Two Helices on a Basic, Greasy Patch: A Walk Through One Binder Design Series

The chemical problem here is a mixed surface. The target offers arginines, which call for acidic partners, beside a tyrosine, a valine and a proline, which call for greasy ones, and between them lies a loop with polar groups that want hydrogen bonds. A small helical binder has to satisfy all three at once.

The target is a DUF2089 domain-containing protein from Bacillales, possibly one domain of it: MHTKDIPAWILALDNEDIEFIRKFVLSSGSLKQIAKSYEVSYPTVRTRLDRIIQKIELNEDIEKEPLINYVKQLAIDSRISLDDAKNIIDKYKAERMDH

The parent sequence at the outset is a 94-residue minibinder: NKILKKPTRILDDFFSKLFKAKAELKENGDSGEIIELAQEGIDLVDAGINIIHEAEKDDDEGEKEKKIKKIIEKIKKITIIVKILKNYLKRKNQ

Computed backbone of the complex, before any changes:
């Protein structure tokens, strides 16, 4: 398998995340239509979208910092939450910027 | 709200598994009874997510804790349903 040809942010998504994105594009971004197709309320599809966005944001930038990459991998492996990973990275970056 | 982030993640992960299972059951032409079980799991996820949204608005930590208890009970039921569906689909894929 040639994983180096696949963007890292795609590899962070499971198959159901990718299926949701496909439905999102096909519905022209209509969460209302997606909620109907899943037979669930709008908050449930909104929650799914927000978590997908968080996964993408965690892997959007190519990062050379070993600590940041390690924290990202912990979140991808579900060893820490996506929110905690974001907070740790944000705090680390803020401390660097203050110097 | 930090205490509500873990239940949200768990419920969303279950939503993914349950919808995949429901789609596979429909594609296989399985009985309406097992498809209805998958839908029951999805409805429980949906109910749990809505309780989380209500709990995020609570000012009273006691009321928030009561809602978290309800969410945990729904997660227990969903776990059983997912296990049943996984075993059912595993036997069909042999």
């Amino acid at each position: 398998m040639h994983t180096k040809d696949i963007p890292a942010w795609i590899l962070a998504l499971d198959n159901e995340d990718i299926e949701f994105i496909r439905k999102f594009v096909l519905s022209s971004g209509s969460l209302k239509q997606i909620a109907k197709s899943y037979e669930v309320s709008y908050p449930t599809v909104r929650t799914r979208l927000d978590r997908i966005i968080q996964k993408i944001e965690l892997n959007e930038d190519i990062e050379k910092e070993p600590l940041i990459n390690y924290v990202k991998q912990l979140a991808i492996d579900s060893r820490i939450s996506l929110d905690d990973a974001k907070n740790i990275i944000d705090k680390y970056k803020a401390e660097r910027m203050d110097h | 709200n930090k205490i509500l982030k873990k239940p949200t993640r768990i419920l969303d992960d279950f939503f993914s598994k349950l919808f995949k299972a429901k789609a596979e059951l429909k594609e296989n032409g399985d009985s309406g009874e097992i498809i209805e079980l998958a839908q029951e799991g999805i409805d429980l996820v949906d109910a749990g997510i809505n309780i989380i949204h209500e709990a995020e608005k609570d000012d009273d930590e006691g009321e928030k804790e009561k809602k978290i208890k309800k969410i945990i009970e729904k997660i227990k039921k969903i776990t059983i349903i997912v296990k049943i569906l996984k075993n059912y689909l595993k036997r069909k894929n042999q």

Structures and outcomes alike are computed, not measured. Each verdict on binding comes from how a structure prediction model rated the modelled interface.

In the starting model, two binder helices do the work. On helix 1, Asp12 and Asp13 form salt bridges with target Arg51, Asp12 also pairs with target Arg48, and Phe15 and Phe19 lie against target Tyr38. On helix 2, Asp46 and Asn50 hydrogen-bond to target Ser41, while Ile49 and His53 rest on target Pro43. Each mutant below is compared with the parent sequence of its moment.

1. The first mutant carries p.Gln39Arg + p.Asn50Glu, both on binder helix 2. Predicted affinity falls, and the parent sequence stays. Gln39 only grazes target Glu39, whereas Asn50 hydrogen-bonds to target Ser41. With both replacements, the model finds no placement it trusts. Perhaps a charged carboxylate is a poor substitute for the neutral amide beside Ser41, but the pair can't be separated.

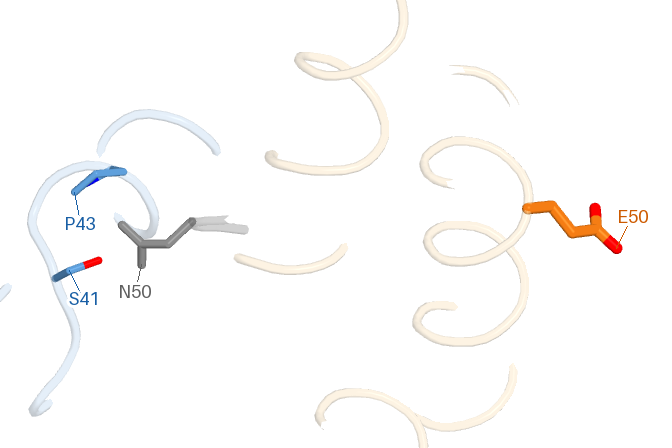
Close-up of p.Asn50Glu near target Ser41 and Pro43, laid onto the earlier pose, with the old side chain gray, the new one orange and the target blue. The close-ups each come from a single predicted structure, whose polar contacts are dashed; the discussion ignores those that don't recur across predictions.

2. Next comes p.Arg9Tyr + p.Asp46Lys, one replacement on each helix. Predicted affinity falls again, so neither is kept. Arg9 lies against target Arg51; Asp46 touches target Val40 and hydrogen-bonds to target Ser41 and Thr44. The mutant has no reliable modelled contacts. Reversing the charge at 46 plausibly upsets that hydrogen bonding, though Tyr9 may share the blame.

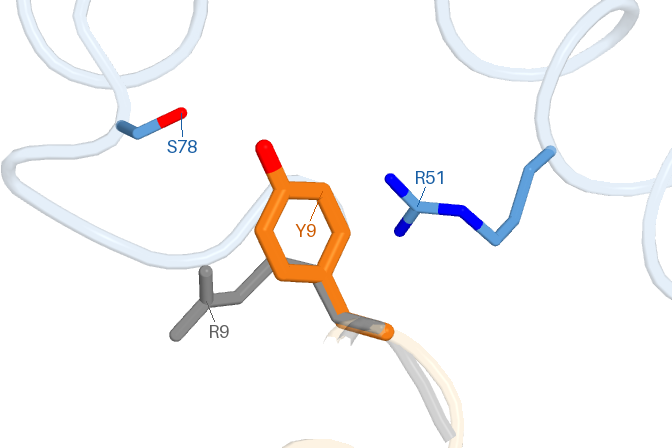
Close-up of p.Arg9Tyr near target Arg51 and Ser78, laid onto the earlier pose.

3. This mutant combines p.Phe19Met on helix 1 with p.Asp46Gly on helix 2. Predicted affinity falls; the parent sequence stands. Phe19 had been resting on target Tyr38, and Asp46 had been bonding to the Ser41 loop. Neither new residue gets a dependable position. Glycine has no side chain with which to replace the aspartate's hydrogen bonds, which may account for part of the loss.

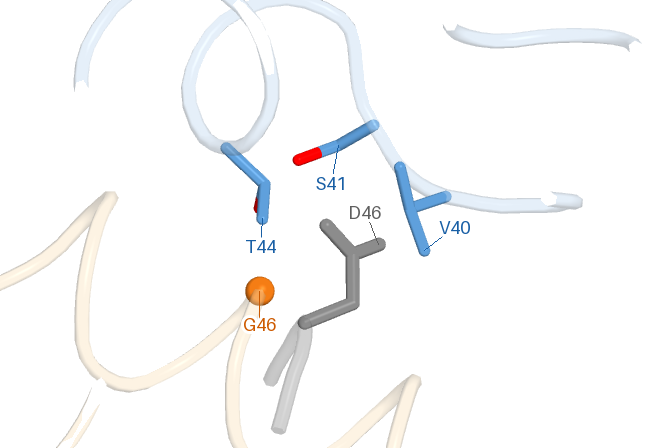
Close-up of p.Asp46Gly near target Val40, Ser41 and Thr44.

4. Here p.Ile42Thr joins p.Asp46Lys, both on helix 2. Predicted affinity falls, and both are dropped. Ile42 makes only light contact with target Val40, while Asp46 holds its usual bonds to target Ser41 and Thr44. Once more the complex can't be placed with confidence. Lysine at 46 now has two different partners and two losses, which fits a need for the acid without proving it.

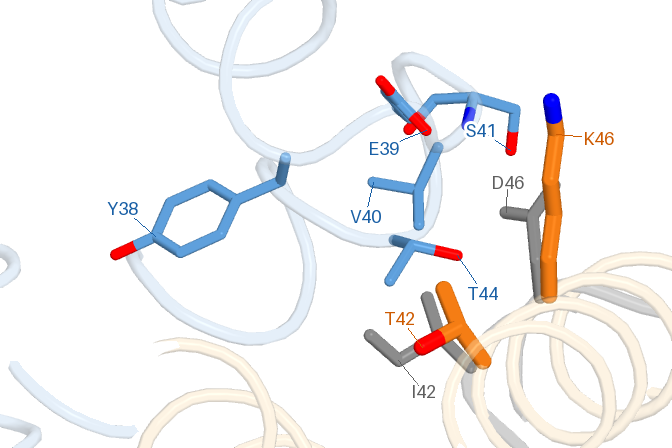
Close-up of p.Ile42Thr + p.Asp46Lys near target Tyr38, Glu39, Val40, Ser41 and Thr44, laid onto the earlier pose.

5. The replacements are p.Phe15Glu on helix 1 and p.Asn50Asp on helix 2. Predicted affinity falls, leaving the parent sequence as it was. Phe15 sits against target Tyr38 and Val40, and Asn50 bonds to target Ser41. The model commits to no arrangement for the mutant. A likely contributor is the charge that Glu15 brings to a greasy spot.

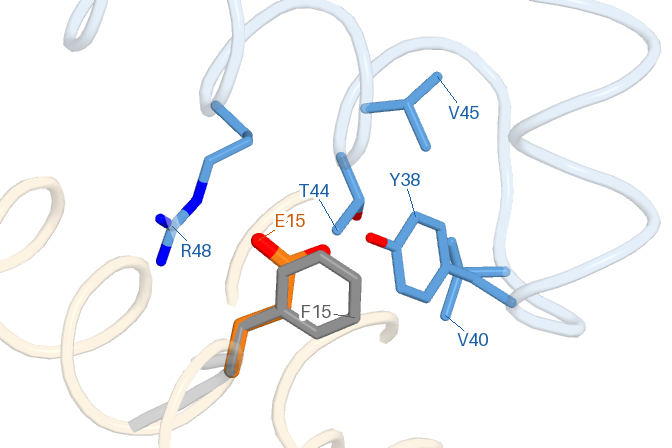
Close-up of p.Phe15Glu near target Tyr38, Val40, Thr44, Val45 and Arg48, laid onto the earlier pose.

6. Now p.Gln39Tyr + p.His53Gln, both on helix 2. Predicted affinity falls, and the parent sequence is unchanged. Gln39 brushes target Glu39; His53, further along the helix, lies on target Pro43. Contacts in the mutant are too uncertain to read. Losing the aromatic ring beside the proline may hurt, but Tyr39 is changed at the same time.

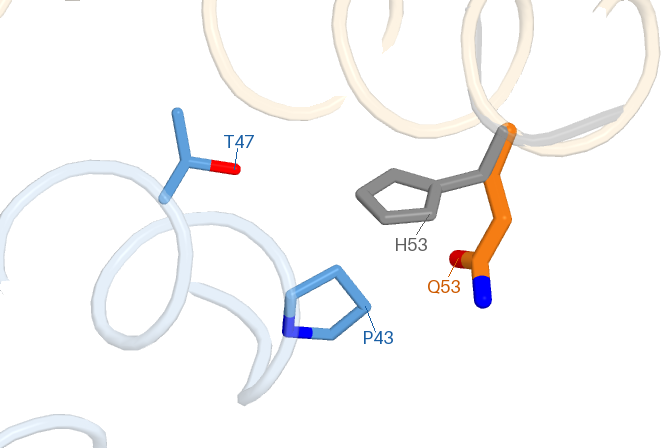
Close-up of p.His53Gln near target Pro43 and Thr47, laid onto the earlier pose.

7. This mutant has p.Arg9Val on helix 1 and p.His53Trp on helix 2. Predicted affinity rises, and both replacements enter the parent sequence. Val9 still touches target Arg51, as the arginine did, without placing two positive charges together. Trp53 keeps target Pro43 and adds Arg46. The larger aromatic surface probably helps, although the two changes are not tested apart.

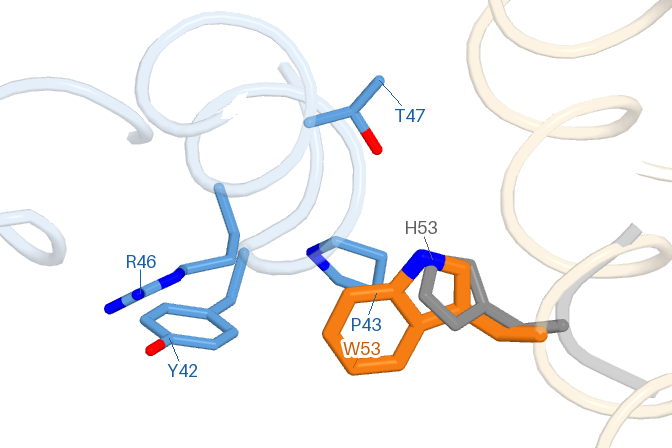
Close-up of p.His53Trp near target Tyr42, Pro43, Arg46 and Thr47.

8. On helix 2, p.Gln39Met goes in with p.Asp46Thr. Predicted affinity falls, so the parent sequence holds. Met39 gains contact with target Val40, but Thr46 gives up Ser41 and lies against target Thr47 instead. The whole pose shifts: Lys5, Phe15 and Ser16 pick up contacts with target Asp98, Thr47 and Asp14, while Val9 loses Arg51 and Asp12 loses its backbone hydrogen bond to Arg48 and its packing there. Those gains apparently don't repay the lost polar anchoring.

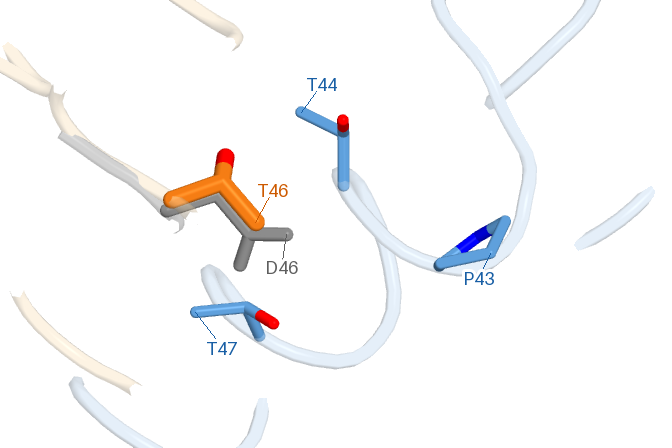
Close-up of p.Asp46Thr near target Pro43, Thr44 and Thr47, with the old binder laid onto the new pose.

9. Another helix 2 pair follows, p.Asp46Gln + p.Trp53Leu. Predicted affinity falls sharply; neither is retained. The parent sequence has Asp46 bonding to target Ser41 and Thr44, and Trp53 covering target Pro43 and Arg46. The mutant yields no trustworthy pose. It removes a negative charge and an aromatic ring together, and either loss could matter.

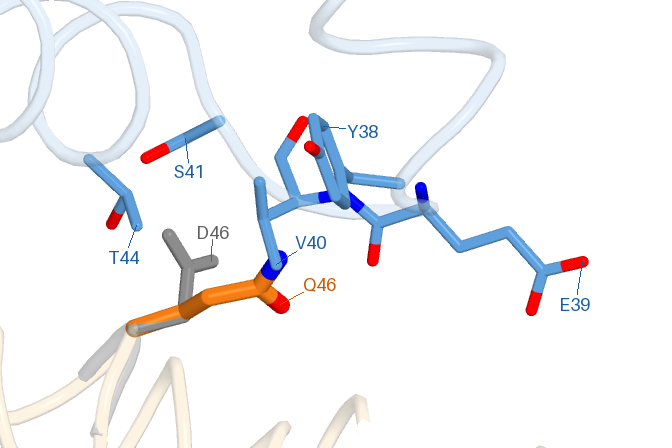
Close-up of p.Asp46Gln near target Tyr38, Glu39, Val40, Ser41 and Thr44, laid onto the earlier pose.

10. A single replacement, p.Phe19Leu, sits on helix 1. Predicted affinity rises strongly, and Leu19 joins the parent sequence. Before and after, residue 19 rests on target Tyr38, so the contact itself doesn't explain the size of the gain. A smaller aliphatic side chain may simply fit better there.

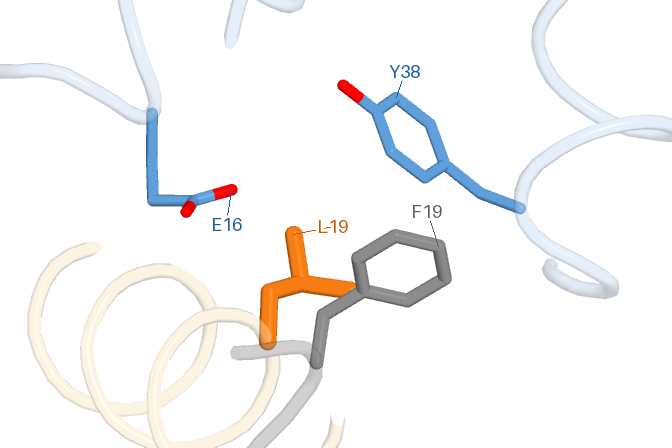
Close-up of p.Phe19Leu near target Glu16 and Tyr38.

11. The same position is changed again, with p.Leu19Ile alone. Predicted affinity stays about level, and the parent sequence keeps leucine. Ile19 still touches target Tyr38, while Asn50 on the other helix loses its packing on target Pro43. Leucine and isoleucine are similar in size and greasiness, which fits the small difference.

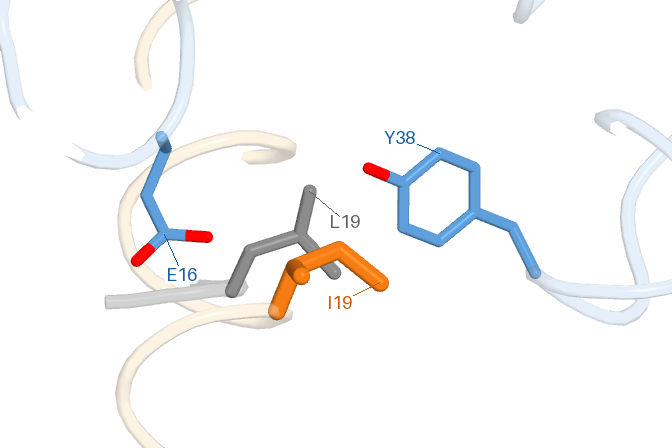
Close-up of p.Leu19Ile near target Glu16 and Tyr38.

12. This mutant pairs p.Leu19Lys on helix 1 with p.Trp53Met on helix 2. Predicted affinity drops steeply, and both are discarded. In the parent sequence, Leu19 covers target Tyr38, and Trp53 reaches target Tyr42, Pro43 and Arg46 and hydrogen-bonds to Thr47. No settled pose replaces these contacts. Methionine lacks the ring and the hydrogen-bonding group of tryptophan, a plausible cost, but Lys19 could be equally to blame.

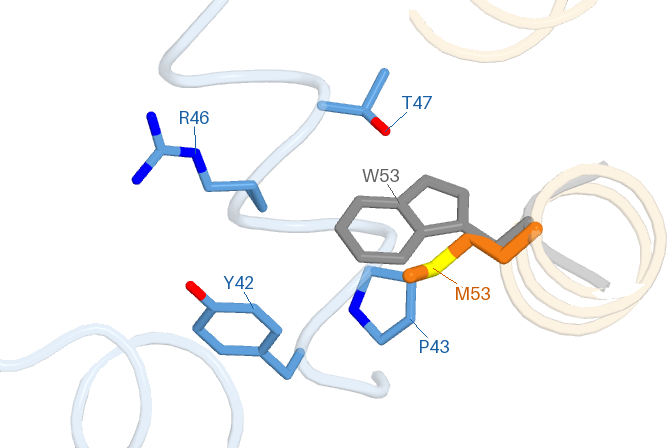
Close-up of p.Trp53Met near target Tyr42, Pro43, Arg46 and Thr47, laid onto the earlier pose.

13. Both replacements are on helix 1: p.Pro7Phe + p.Lys20Ser. Predicted affinity rises, and both are carried forward. Yet residue 7 has no steady target contact before or after, Ser20 only skims target Glu16 where Lys20 had packed, and Ile49 loses target Thr47. The contacts don't explain this gain, and the pair leaves its source open.

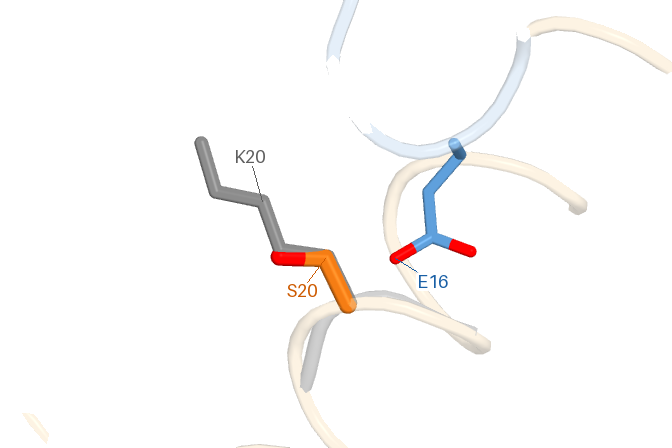
Close-up of p.Lys20Ser near target Glu16, with the old binder laid onto the new pose.

14. We turn to p.Phe15Leu on helix 1 with p.Asn50Phe on helix 2. Predicted affinity falls sharply; the parent sequence remains. Phe15 now spans target Tyr38, Val40, Thr44 and Arg48, but Leu15 makes only faint contact with the last two. Phe50 loses both the hydrogen bond to Ser41 and the packing on Pro43. A new salt bridge from Lys22 to target Glu39 doesn't compensate. Leucine probably offers too little surface, though Phe50 clouds the reading.

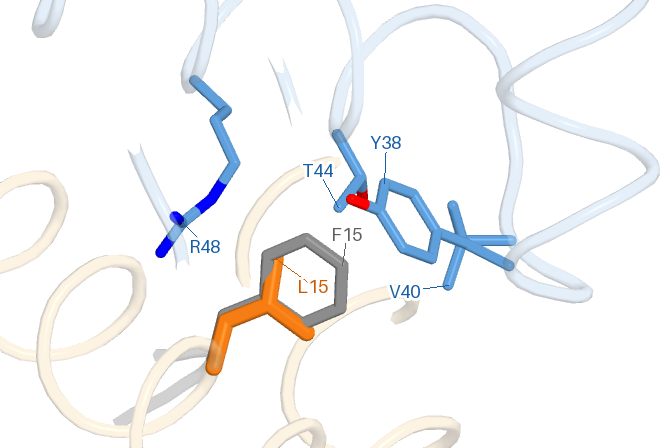
Close-up of p.Phe15Leu near target Tyr38, Val40, Thr44 and Arg48.

15. Two helix 2 neighbors at the interface change together, p.Asp46Thr + p.Ile49Met. Predicted affinity falls steeply, and neither stays. Asp46 had been bonding to target Ser41 and Thr44, with Ile49 against Pro43 and Thr44. The model can't fix the mutant in place. Threonine lacks the aspartate's charge, a possible cause, but Met49 is untested alone.

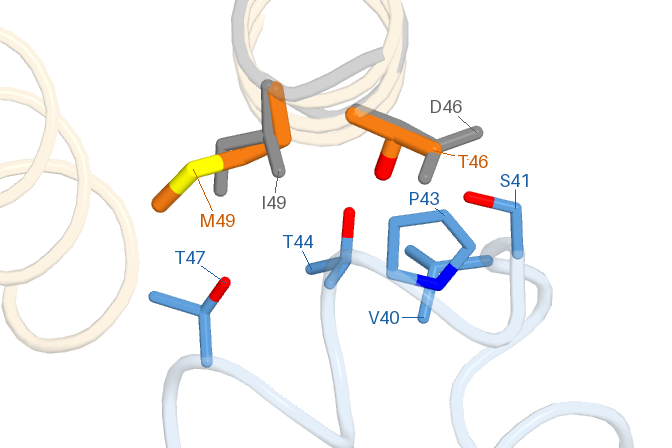
Close-up of p.Asp46Thr + p.Ile49Met near target Val40, Ser41, Pro43, Thr44 and Thr47, laid onto the earlier pose.

16. Helix 1 takes p.Asp13Asn + p.Phe15Val. Predicted affinity falls, so the parent sequence stays. Asn13 has a hydrogen bond to target Arg51 in place of a salt bridge. Val15 keeps Thr44 and Arg48 but loses Tyr38 and Val40. Asp12 also loses its backbone hydrogen bond to Arg48, while Lys22 gains a salt bridge with Glu39. Less charge and less greasy surface both point downward, inseparably here.

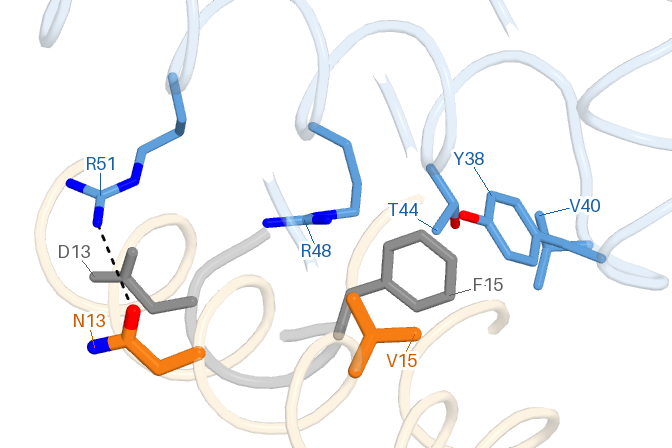
Close-up of p.Asp13Asn + p.Phe15Val near target Tyr38, Val40, Thr44, Arg48 and Arg51.

17. This one joins p.Ser16Thr on helix 1 to p.Asp43Glu on helix 2. Predicted affinity hardly moves, and the parent sequence is kept. Thr16 trades a hydrogen bond to target Asp14 for one to Arg48, and packs on Glu16. Glu43 loses a marginal contact with Glu39. Ser20 and Gln39 gain hydrogen bonds to Glu16 and Glu39, while Phe15 loses Arg48. Gains and losses may roughly cancel.

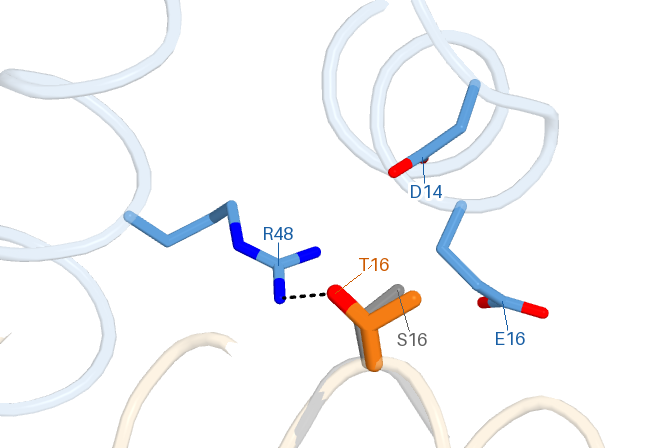
Close-up of p.Ser16Thr near target Asp14, Glu16 and Arg48.

18. A lone replacement on helix 1, p.Phe15Tyr. Predicted affinity falls sharply, and phenylalanine stays. Phe15 covers target Tyr38, Val40, Thr44 and Arg48; Tyr15 has only weak contact with Ser41 and Thr44. The aromatic ring is still there, so the added polar hydroxyl is the likely problem.

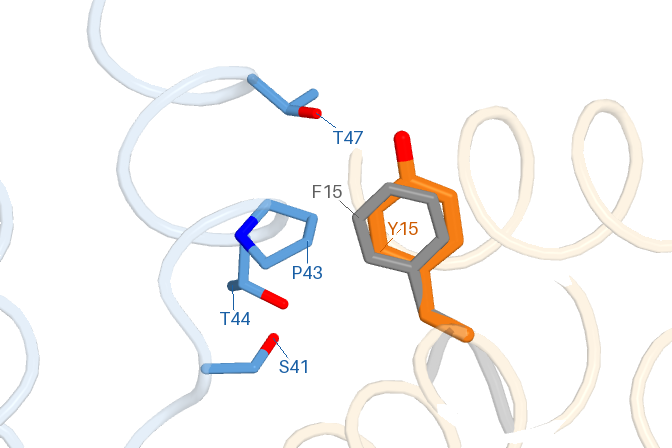
Close-up of p.Phe15Tyr near target Ser41, Pro43, Thr44 and Thr47, with the old binder laid onto the new pose.

The overall best is therefore mutant 13, which carries p.Pro7Phe, p.Arg9Val, p.Phe19Leu, p.Lys20Ser and p.His53Trp relative to the start. Its predicted affinity is far higher than the starting design's: NKILKKFTVILDDFFSKLLSAKAELKENGDSGEIIELAQEGIDLVDAGINIIWEAEKDDDEGEKEKKIKKIIEKIKKITIIVKILKNYLKRKNQ

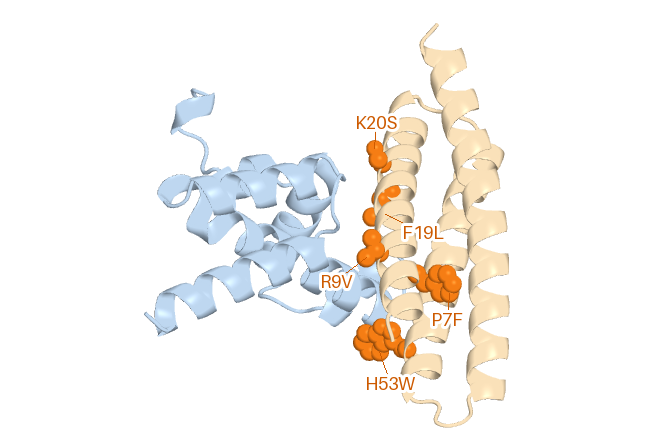
The whole final complex, with the target pale blue, the binder pale orange and the side chains that differ from the start shown as orange spheres.

So what does this target want from a binder? The predictions favor phenylalanine at 15, against target Tyr38 and Val40. Tyrosine alone costs a great deal there, and glutamate, leucine and valine all lose in pairs. At 19, beside Tyr38, they favor a mid-sized aliphatic: leucine clearly beats phenylalanine, and isoleucine does about as well. Lysine and methionine appear there only in losing pairs.

At 46 they favor keeping aspartate for the Ser41 loop. Lysine, glycine, threonine and glutamine all lose, but always with a second change. Asn50 has similar, equally shared support over glutamate, aspartate and phenylalanine. At 53, by Pro43 and Arg46, tryptophan looks best, with glutamine, leucine and methionine to be avoided, again on paired evidence.

Asp12 and Asp13 answer target Arg48 and Arg51 with negative charge. Asp12 is never changed, and Asp13 only alongside Phe15, so keeping them rests mostly on their contacts. Ile49 is likewise a reasonable greasy residue to keep over Pro43 and Thr44. Valine at 9, phenylalanine at 7 and serine at 20 belong to improved pairs, but their separate worth is unknown. In short, the predictions favor acids facing the arginines, greasy side chains on Tyr38, Val40 and Pro43, and caution about placing charge or extra polarity where those greasy contacts form.